The target was a DUF4258 domain-containing protein from Pseudomonadota.

Target sequence: MDYRLTPHAAARIAERAIPADWLDATLQEPGQLVELANPRCEYRRVFVRGGRRLLLRVVCEGDLVITALLTSKLAKYGVPES

Starting nanobody (VHH), numbered sequentially: QVQLQESGGGLVQPGGSLRLSCSASGSISSLDIMGWYRQALGKQRELVANIASNGNTNYIDSVKGRFTISRDNAKNMVYLQMNSLKPEDTAVYFCNAVSLRRGAVTEMYRYWGQGTQVTVSS

The two are predicted to dock like this:
């Protein structure tokens, strides 16, 4: 079974057409995994689009995706420069 | 249970154009995201372009300005107009669709076509 989404996460994913394979890669092979306030975790992975680096941030409780955010502000999240 | 059927592939010279079409049929409540992936021989399948039902689009850098994705929500069709084709665009192109089925939680269902060959060769 694939992961499940809250209505909020589903709306963000649909609105931005976030690729499903980016979500899969982020959850399966994150570049960073950050433990948040129990029981939440945040999975992070960098993707390149249009010559720009973007960070996909996926907040989960178990197999439930709470939200997904795509940002260009990599330094804010401690992402190593390339 | 959604079936995706691609059409429009073929052999074309560099600089040429092709238009890919994909129709969705079956038990469809909604297709929130439709798109195109491609797989060249010996490589992993990669996103080319996708489009949300609200019209928002994404393209990979190598096709931006040359390819245009569009969709017809009423007919559950997605199209890829490919202009200024280059040999590196040679690949099998797969239609992809994502349905977000609402309930107490939302489940994501993904569908794939069987692919259509695009060959750009002199």
């Amino acid at each position: 079974m694939d992961y499940r989404l809250t209505p909020h996460a589903a709306a963000r994913i649909a609105e931005r057409a976030i690729p499903a394979d980016w979500l899969d890669a982020t959850l399966q092979e994150p570049g960073q995994l950050v433990e948040l306030a129990n029981p939440r975790c945040e999975y992070r992975r960098v993707f390149v689009r249009g010559g720009r680096r973007l960070l996909l941030r996926v907040v989960c409780e178990g197999d439930l995706v709470i939200t997904a955010l795509l940002t260009s502000k990599l330094a804010k999240y401690g992402v190593p420069e390339s | 249970q959604v079936q995706l059927q691609e059409s429009g592939g073929g052999l074309v010279q560099p600089g040429g154009s092709l238009r890919l079409s994909c129709s969705a049929s079956g038990s469809i409540s909604s297709l929130d995201i439709m798109g195109w992936y491609r797989q060249a021989l010996g490589k992993q399948r990669e996103l080319v372009a996708n489009i949300a039902s609200n019209g928002n689009t994404n393209y990979i850098d190598s096709v931006k300005g040359r390819f245009t994705i569009s969709r017809d929500n009423a007919k559950n069709m997605v199209y890829l107009q490919m202009n200024s084709l280059k040999p590196e665009d040679t690949a099998v192109y797969f239609c992809n669709a994502v349905s977000l089925r609402r309930g107490a939680v939302t489940e994501m269902y993904r569908y794939w076509g069987q692919g259509t060959q695009v060959t750009v060769s002199s």

All structures and shifts in binding were computational predictions, and none was confirmed by measurement.

## Trial 1: N58R and L100N

Binder N58, in CDR2, hydrogen-bonded to target R49 and the backbone of R16 and A17, while L100, in CDR3, rested on target A10 and A14. Judged against the starting design, the pair diminished predicted binding and was not kept. No reliable pose emerged. Lost hydrogen bonds or lost hydrophobic contact could each have been responsible.

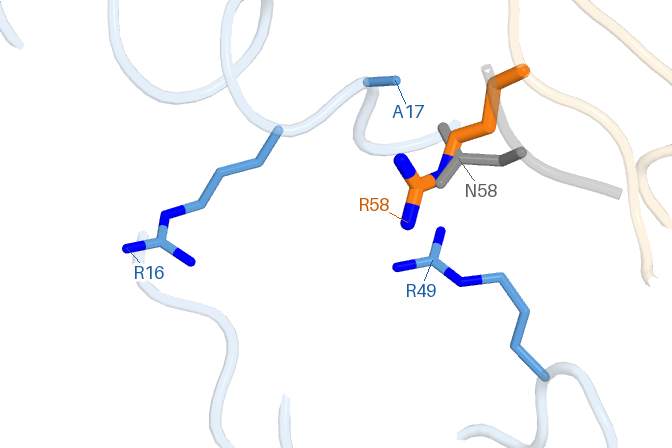
N58R near target R16, A17 and R49, with the old side chain gray, the new one orange and target residues blue. Dashes in these pictures mark polar contacts in a single prediction; a bond that most other predictions lack is treated as absent in the text.

## Trial 2: A52G

Binder A52, in CDR2, grazed target A14, E15 and A17. With glycine there, the nanobody was predicted to be a looser partner, and the change was dropped. The complex could not be modelled confidently. Removing the methyl group may have cost a close fit or made the loop too flexible.

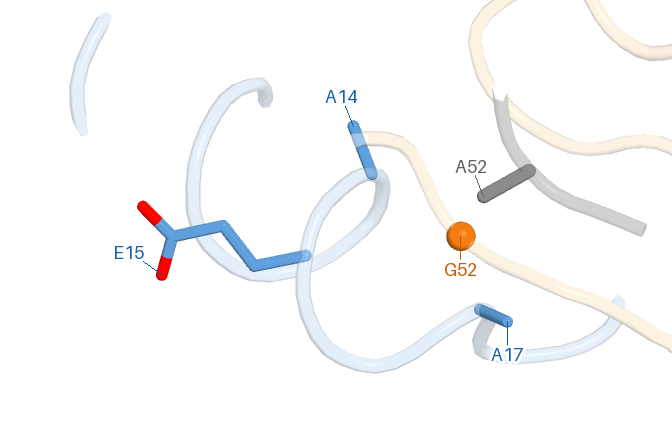
A52G with target A14, E15 and A17.

## Trial 3: A52L and R110H

Binder A52 lightly touched the end of a target helix, and R110, in CDR3, lay against target A20 and formed a salt bridge with D24. This variant was predicted to bind worse and was set aside. Its placement was uncertain. Leucine may have crowded the helix, and the shorter, mostly neutral histidine would be a poor partner for aspartate.

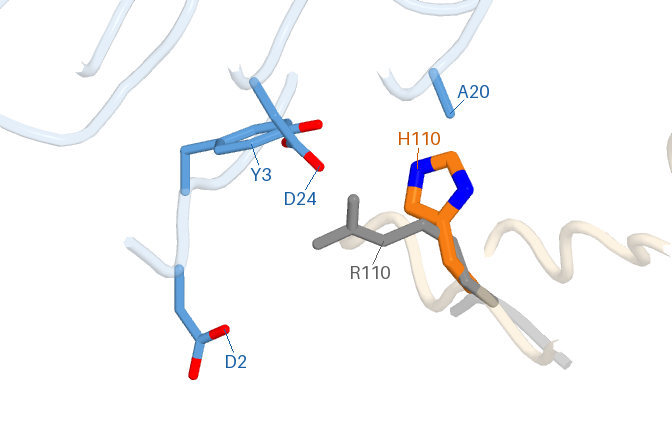
R110H with target D2, Y3, A20 and D24.

## Trial 4: A52Y and M108Y

Tyrosines replaced binder A52, beside target A14, E15 and A17, and M108, a CDR3 residue in contact with target L5. Predicted affinity decreased, so the starting design remained the current lead. No dependable binding mode was found. Either ring might have been too bulky for its site.

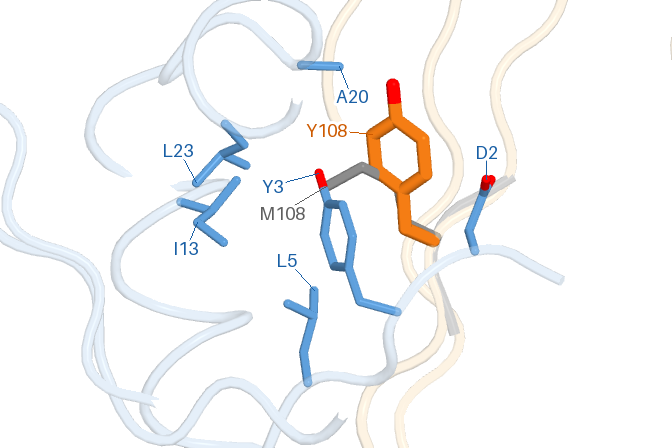
M108Y, overlaid on the earlier design's pose, with target Y3, L5, A20 and L23.

## Trial 5: N50L and T106I

Binder N50, in CDR2, hydrogen-bonded to the backbone of target A17. T106, in CDR3, paired backbone to backbone with target L5 and touched L5 and A10. Relative to the current lead, the changes left predicted binding about the same and were not adopted.

L50 gave up the hydrogen bond and contacted target A17 and P19, while I106 kept the backbone pairing and also reached target P7. Binder E107 gained contact with target R4, but binder L47 and N58 lost contacts. Gains and losses may have cancelled.

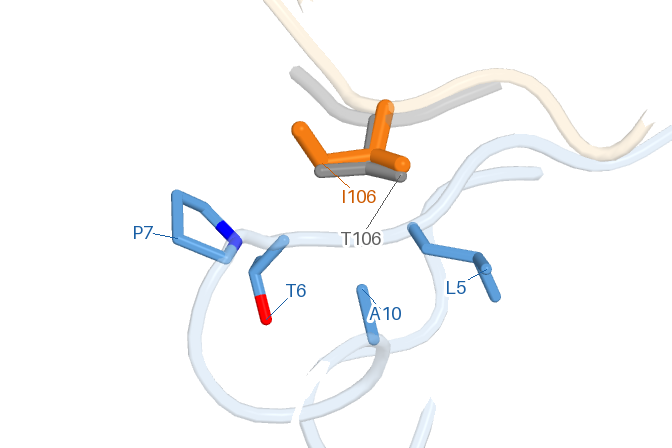
T106I with target L5, T6, P7 and A10.

## Trial 6: L100F and V105I

In CDR3, L100 lay on target A10 and A14, and V105 on target R4 and L64. With both changes in place, the nanobody was a tighter partner in the model and became the current lead.

F100 spanned target L5, A10, I13 and A14, I105 touched target R4, and binder M108 gained contact with target A20. The phenyl ring plausibly covered the nonpolar patch more fully than leucine, although this trial did not separate the two changes.

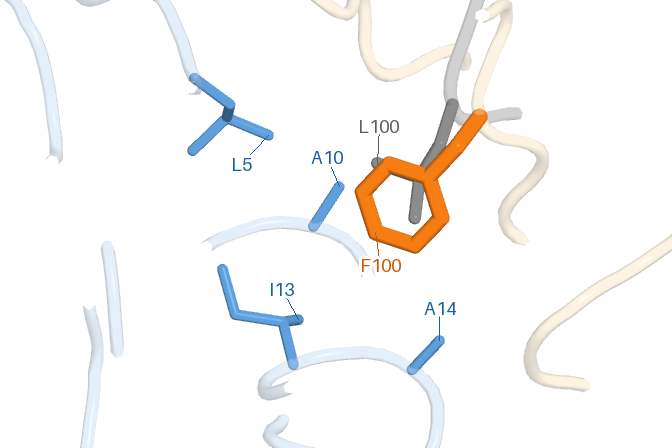
L100F with target L5, A10, I13 and A14.

## Trial 7: I33A

Binder I33, in CDR1, sat against target I13, A14 and A17. The alanine variant was predicted to bind far worse and was rejected. It gave no trustworthy pose, but truncation probably removed hydrophobic packing against this face of the helix.

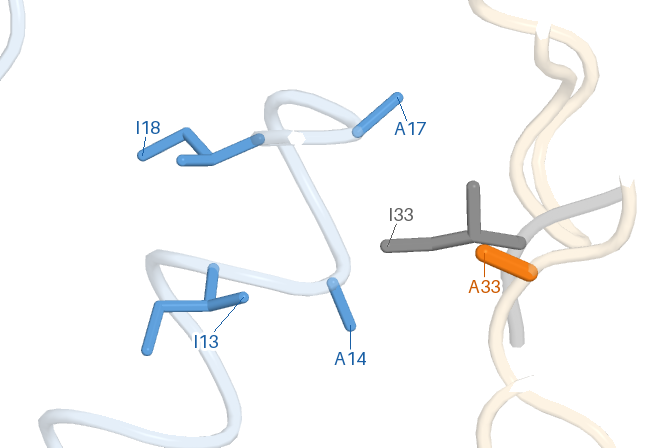
I33A with target I13, A14, A17 and I18.

## Trial 8: N58Y

Binder N58 linked target R49 and the backbone of R16 and A17 through hydrogen bonds. Computed affinity fell after the change, and asparagine was retained. The new contacts could not be assigned with confidence. A large ring may be unable to reproduce the short-range bonds of a compact amide.

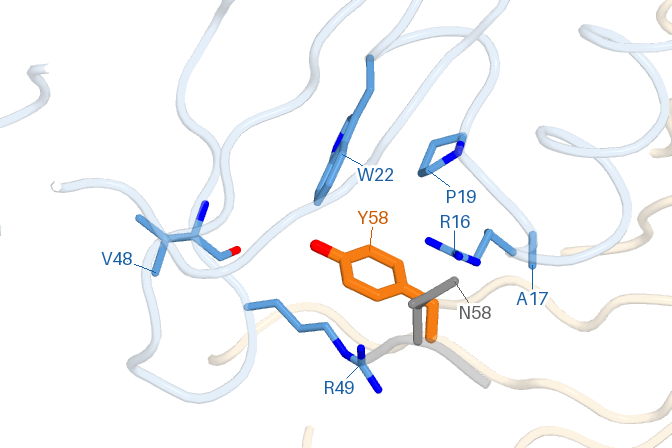
N58Y with target R16, A17, P19, W22 and R49.

## Trial 9: A52R

Arginine replaced binder A52, which made only glancing contact with target A14, E15 and A17. Against the current lead, the change greatly diminished predicted binding and was discarded. No convincing complex was obtained. Together with the glycine result and the pairs containing leucine or tyrosine, this suggested a space suited to about one methyl group.

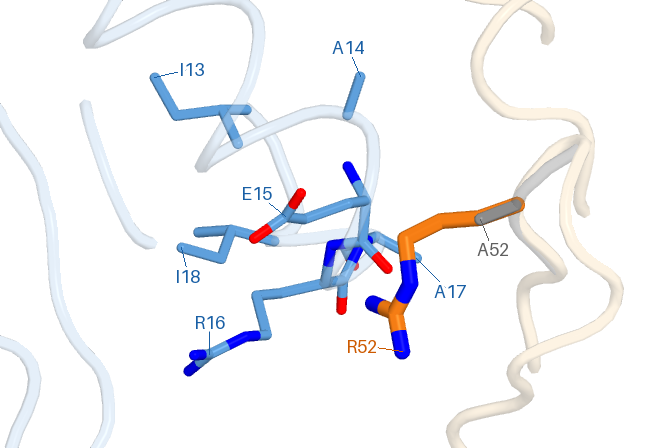
A52R, overlaid on the earlier design's pose, with target residues I13 through I18.

## Trial 10: F100Y

This change added a hydroxyl to binder F100, which covered target L5, A10, I13 and A14. The resulting nanobody was expected to be a looser partner and was not pursued. Its pose was unresolved. The hydroxyl may have been forced into a nonpolar site without a hydrogen-bonding partner.

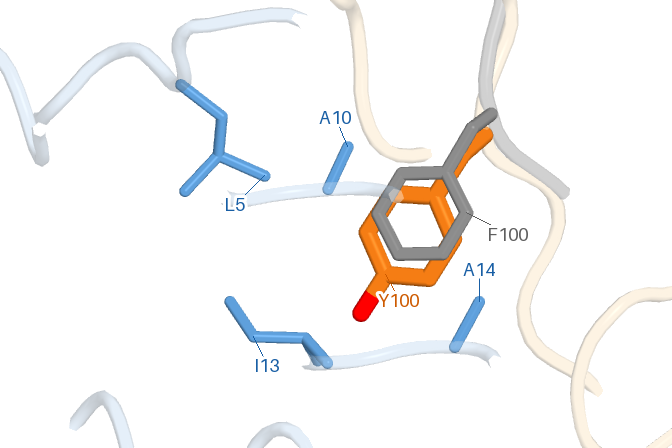
F100Y with target L5, A10, I13 and A14.

## Trial 11: R102Y

Binder R102, in CDR3, had no persistent contact with the target. The tyrosine variant was predicted to bind far better and became the current lead, retaining L100F and V105I.

Y102 settled on target P7 and A10, although binder N58 lost its hydrogen bond to the backbone of target R16. Aromatic rings stack well against proline, so the gain probably came from extending hydrophobic coverage to the start of the helix.

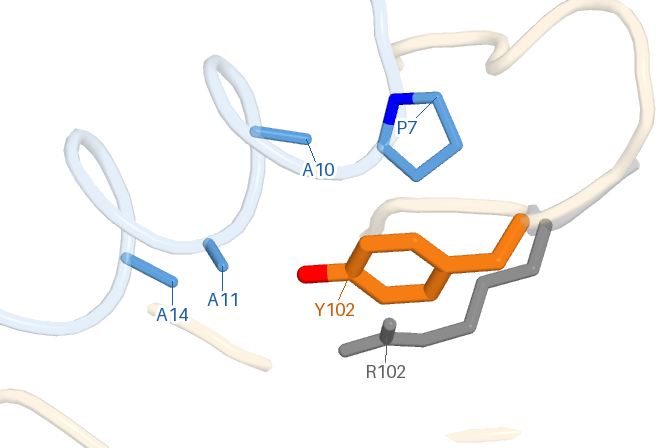
R102Y with target P7, A10, A11 and A14.

## Trial 12: F100T

Threonine replaced binder F100 over target L5, A10, I13 and A14. Modelled affinity dropped sharply relative to the current lead, which was kept. The variant could not be placed reliably. A small, partly polar side chain presumably left much of the patch uncovered.

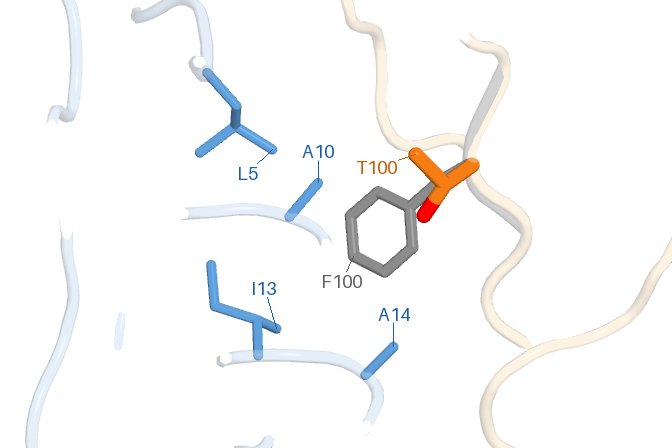
F100T with target L5, A10, I13 and A14.

## Trial 13: E107F

Binder E107, in CDR3, did not engage the target consistently. Judged against the current lead, phenylalanine improved predicted binding, and the change was carried forward.

F107 lay against target M1 and R4. Elsewhere, binder Y37 gained packing with target D21, and binder N58 and D61 gained hydrogen bonds to the backbone of target R16 and G50, respectively. Binder R110 lost a hydrogen bond to target Y3. The ring likely helped by offering a flat surface to the long methionine and arginine side chains.

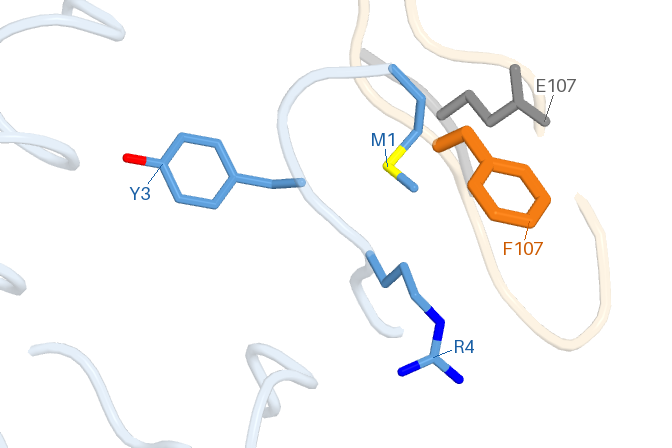
E107F with target M1, Y3 and R4.

## Trial 14: I33L and M108I

Binder I33 contacted target I13, A14 and A17. In the current lead, M108 formed backbone hydrogen bonds with target D2 and Y3 and leaned on Y3 and L23. With both replaced, the nanobody was a much looser predicted partner, and neither change was kept. No pose was well supported. Altered side-chain branching could have spoiled the fit at either position.

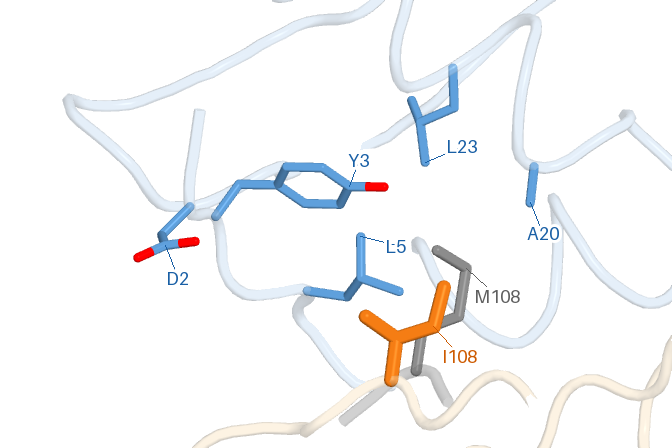
M108I with target D2, Y3, L5 and L23.

## Trial 15: I33V and N58K

Binder I33 touched target I13, A14 and A17, while N58 hydrogen-bonded to target R49 and the R16 backbone. The double variant was computed to bind far worse and was dropped.

V33 still met target A14 and A17 but fell short of I13. K58 lacked the asparagine's hydrogen bonds and only brushed the target, and binder D61 lost its bond to the backbone of target G51. Both reduced packing and lost polar contacts may have contributed.

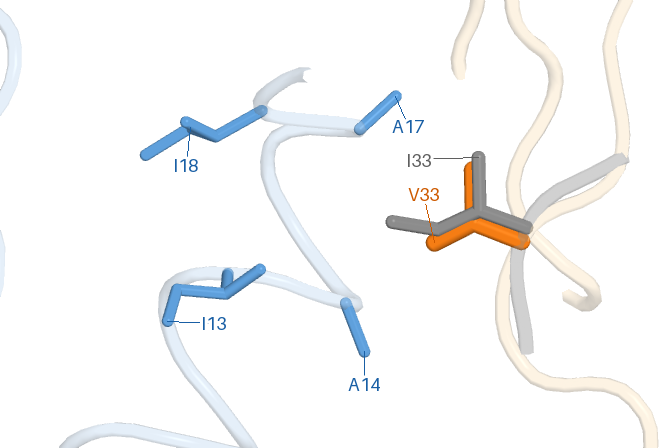
I33V with target I13, A14, A17 and I18.

## Trial 16: F100I

Isoleucine replaced the ring of binder F100, which bridged target L5, A10, I13 and A14. Predicted affinity decreased steeply, and phenylalanine stayed.

I100 reached only target A10 and A14, and binder D61, I105 and T106 also lost contacts. Taken with tyrosine and threonine, this implied that the site favored both a nonpolar side chain and enough reach to meet target L5 and I13.

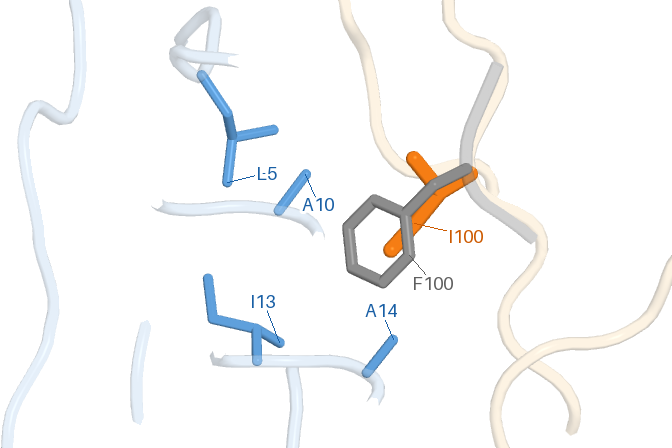
F100I with target L5, A10, I13 and A14.

## Trial 17: G103L

Binder G103, in CDR3, made marginal contact with target P7. Compared with the current lead, leucine greatly reduced predicted binding and was not retained.

L103 found no stable target contact. Binder Y37 lost packing with target D21, and binder D61 lost its bonds to target G50 and G51, while binder D32, M108 and R110 gained contacts. These scattered shifts did not clearly explain the loss. Glycine may have allowed a loop conformation that leucine disfavored.

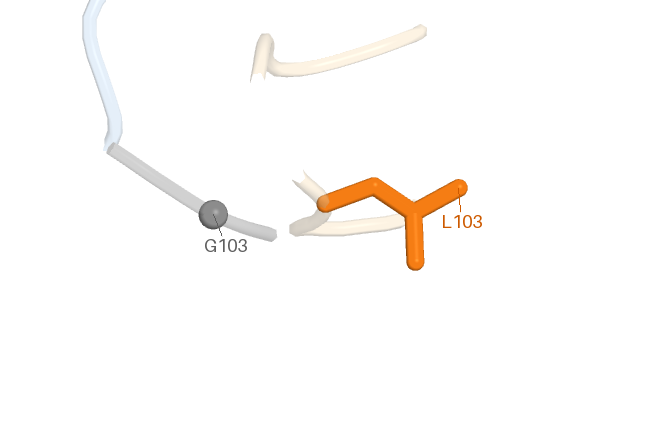
G103L, with no target residue close enough to be drawn.

## Trial 18: I33L

Binder I33, resting on target I13, A14 and A17, was changed to leucine alone. The nanobody was predicted to become a far looser partner, and the current lead stood.

L33 kept target A14 and A17 but lost I13, as valine had. Binder M108 lost its backbone bond to target Y3 and its contact with L23, although binder N58 and R110 gained hydrogen bonds. Because leucine and isoleucine are isomers, shape appeared to matter here as well as hydrophobicity. This change could also account for trial 14, leaving the effect of M108I unknown.

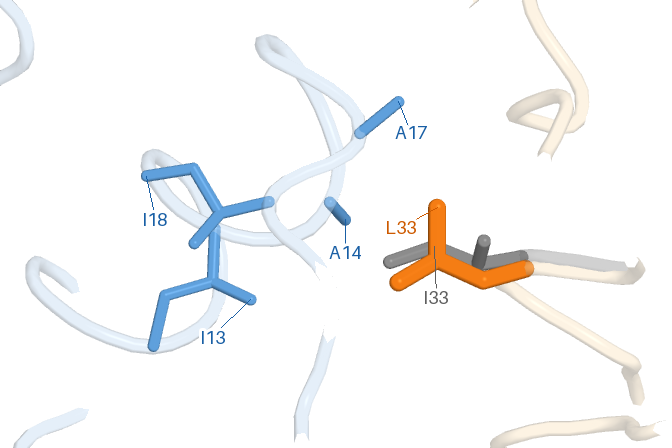
I33L with target I13, A14, A17 and I18.

## Final design and target preferences

The best design carried L100F, R102Y, V105I and E107F. It was predicted to bind far better than the starting nanobody, with moderate confidence in the modelled interface.

Final sequence: QVQLQESGGGLVQPGGSLRLSCSASGSISSLDIMGWYRQALGKQRELVANIASNGNTNYIDSVKGRFTISRDNAKNMVYLQMNSLKPEDTAVYFCNAVSFRYGAITFMYRYWGQGTQVTVSS

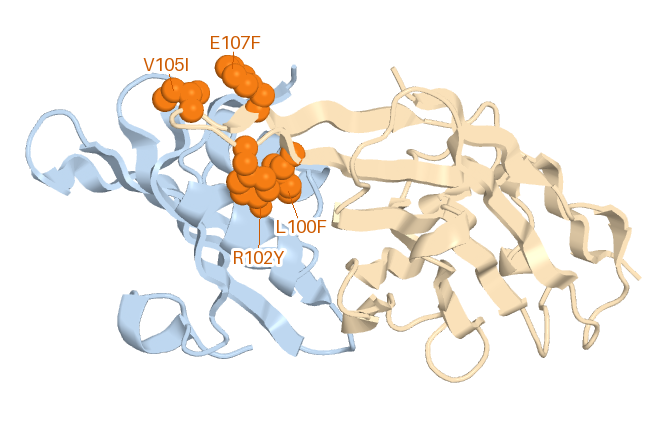
The final complex, with the target pale blue, the binder pale orange and side chains that differ from the start as orange spheres.

The predictions favored closely fitted hydrophobic coverage of the target surface from L5 to A17, supplied by isoleucine at binder position 33, phenylalanine at 100 and tyrosine at 102. Another aromatic ring, at 107, suited target M1 and R4. Binder T106 and M108 paired with the backbone of the target's N-terminal strand. Around this core, binder Y37, N50, N56, N58, Y59 and D61 supplied hydrogen bonds, and R110 formed salt bridges with target D2 and D24.

The predictions also favored keeping alanine at binder position 52, asparagine at 58 and glycine at 103. They argued against bulky replacements at those positions, shortening or rebranching I33, and making F100 smaller or more polar.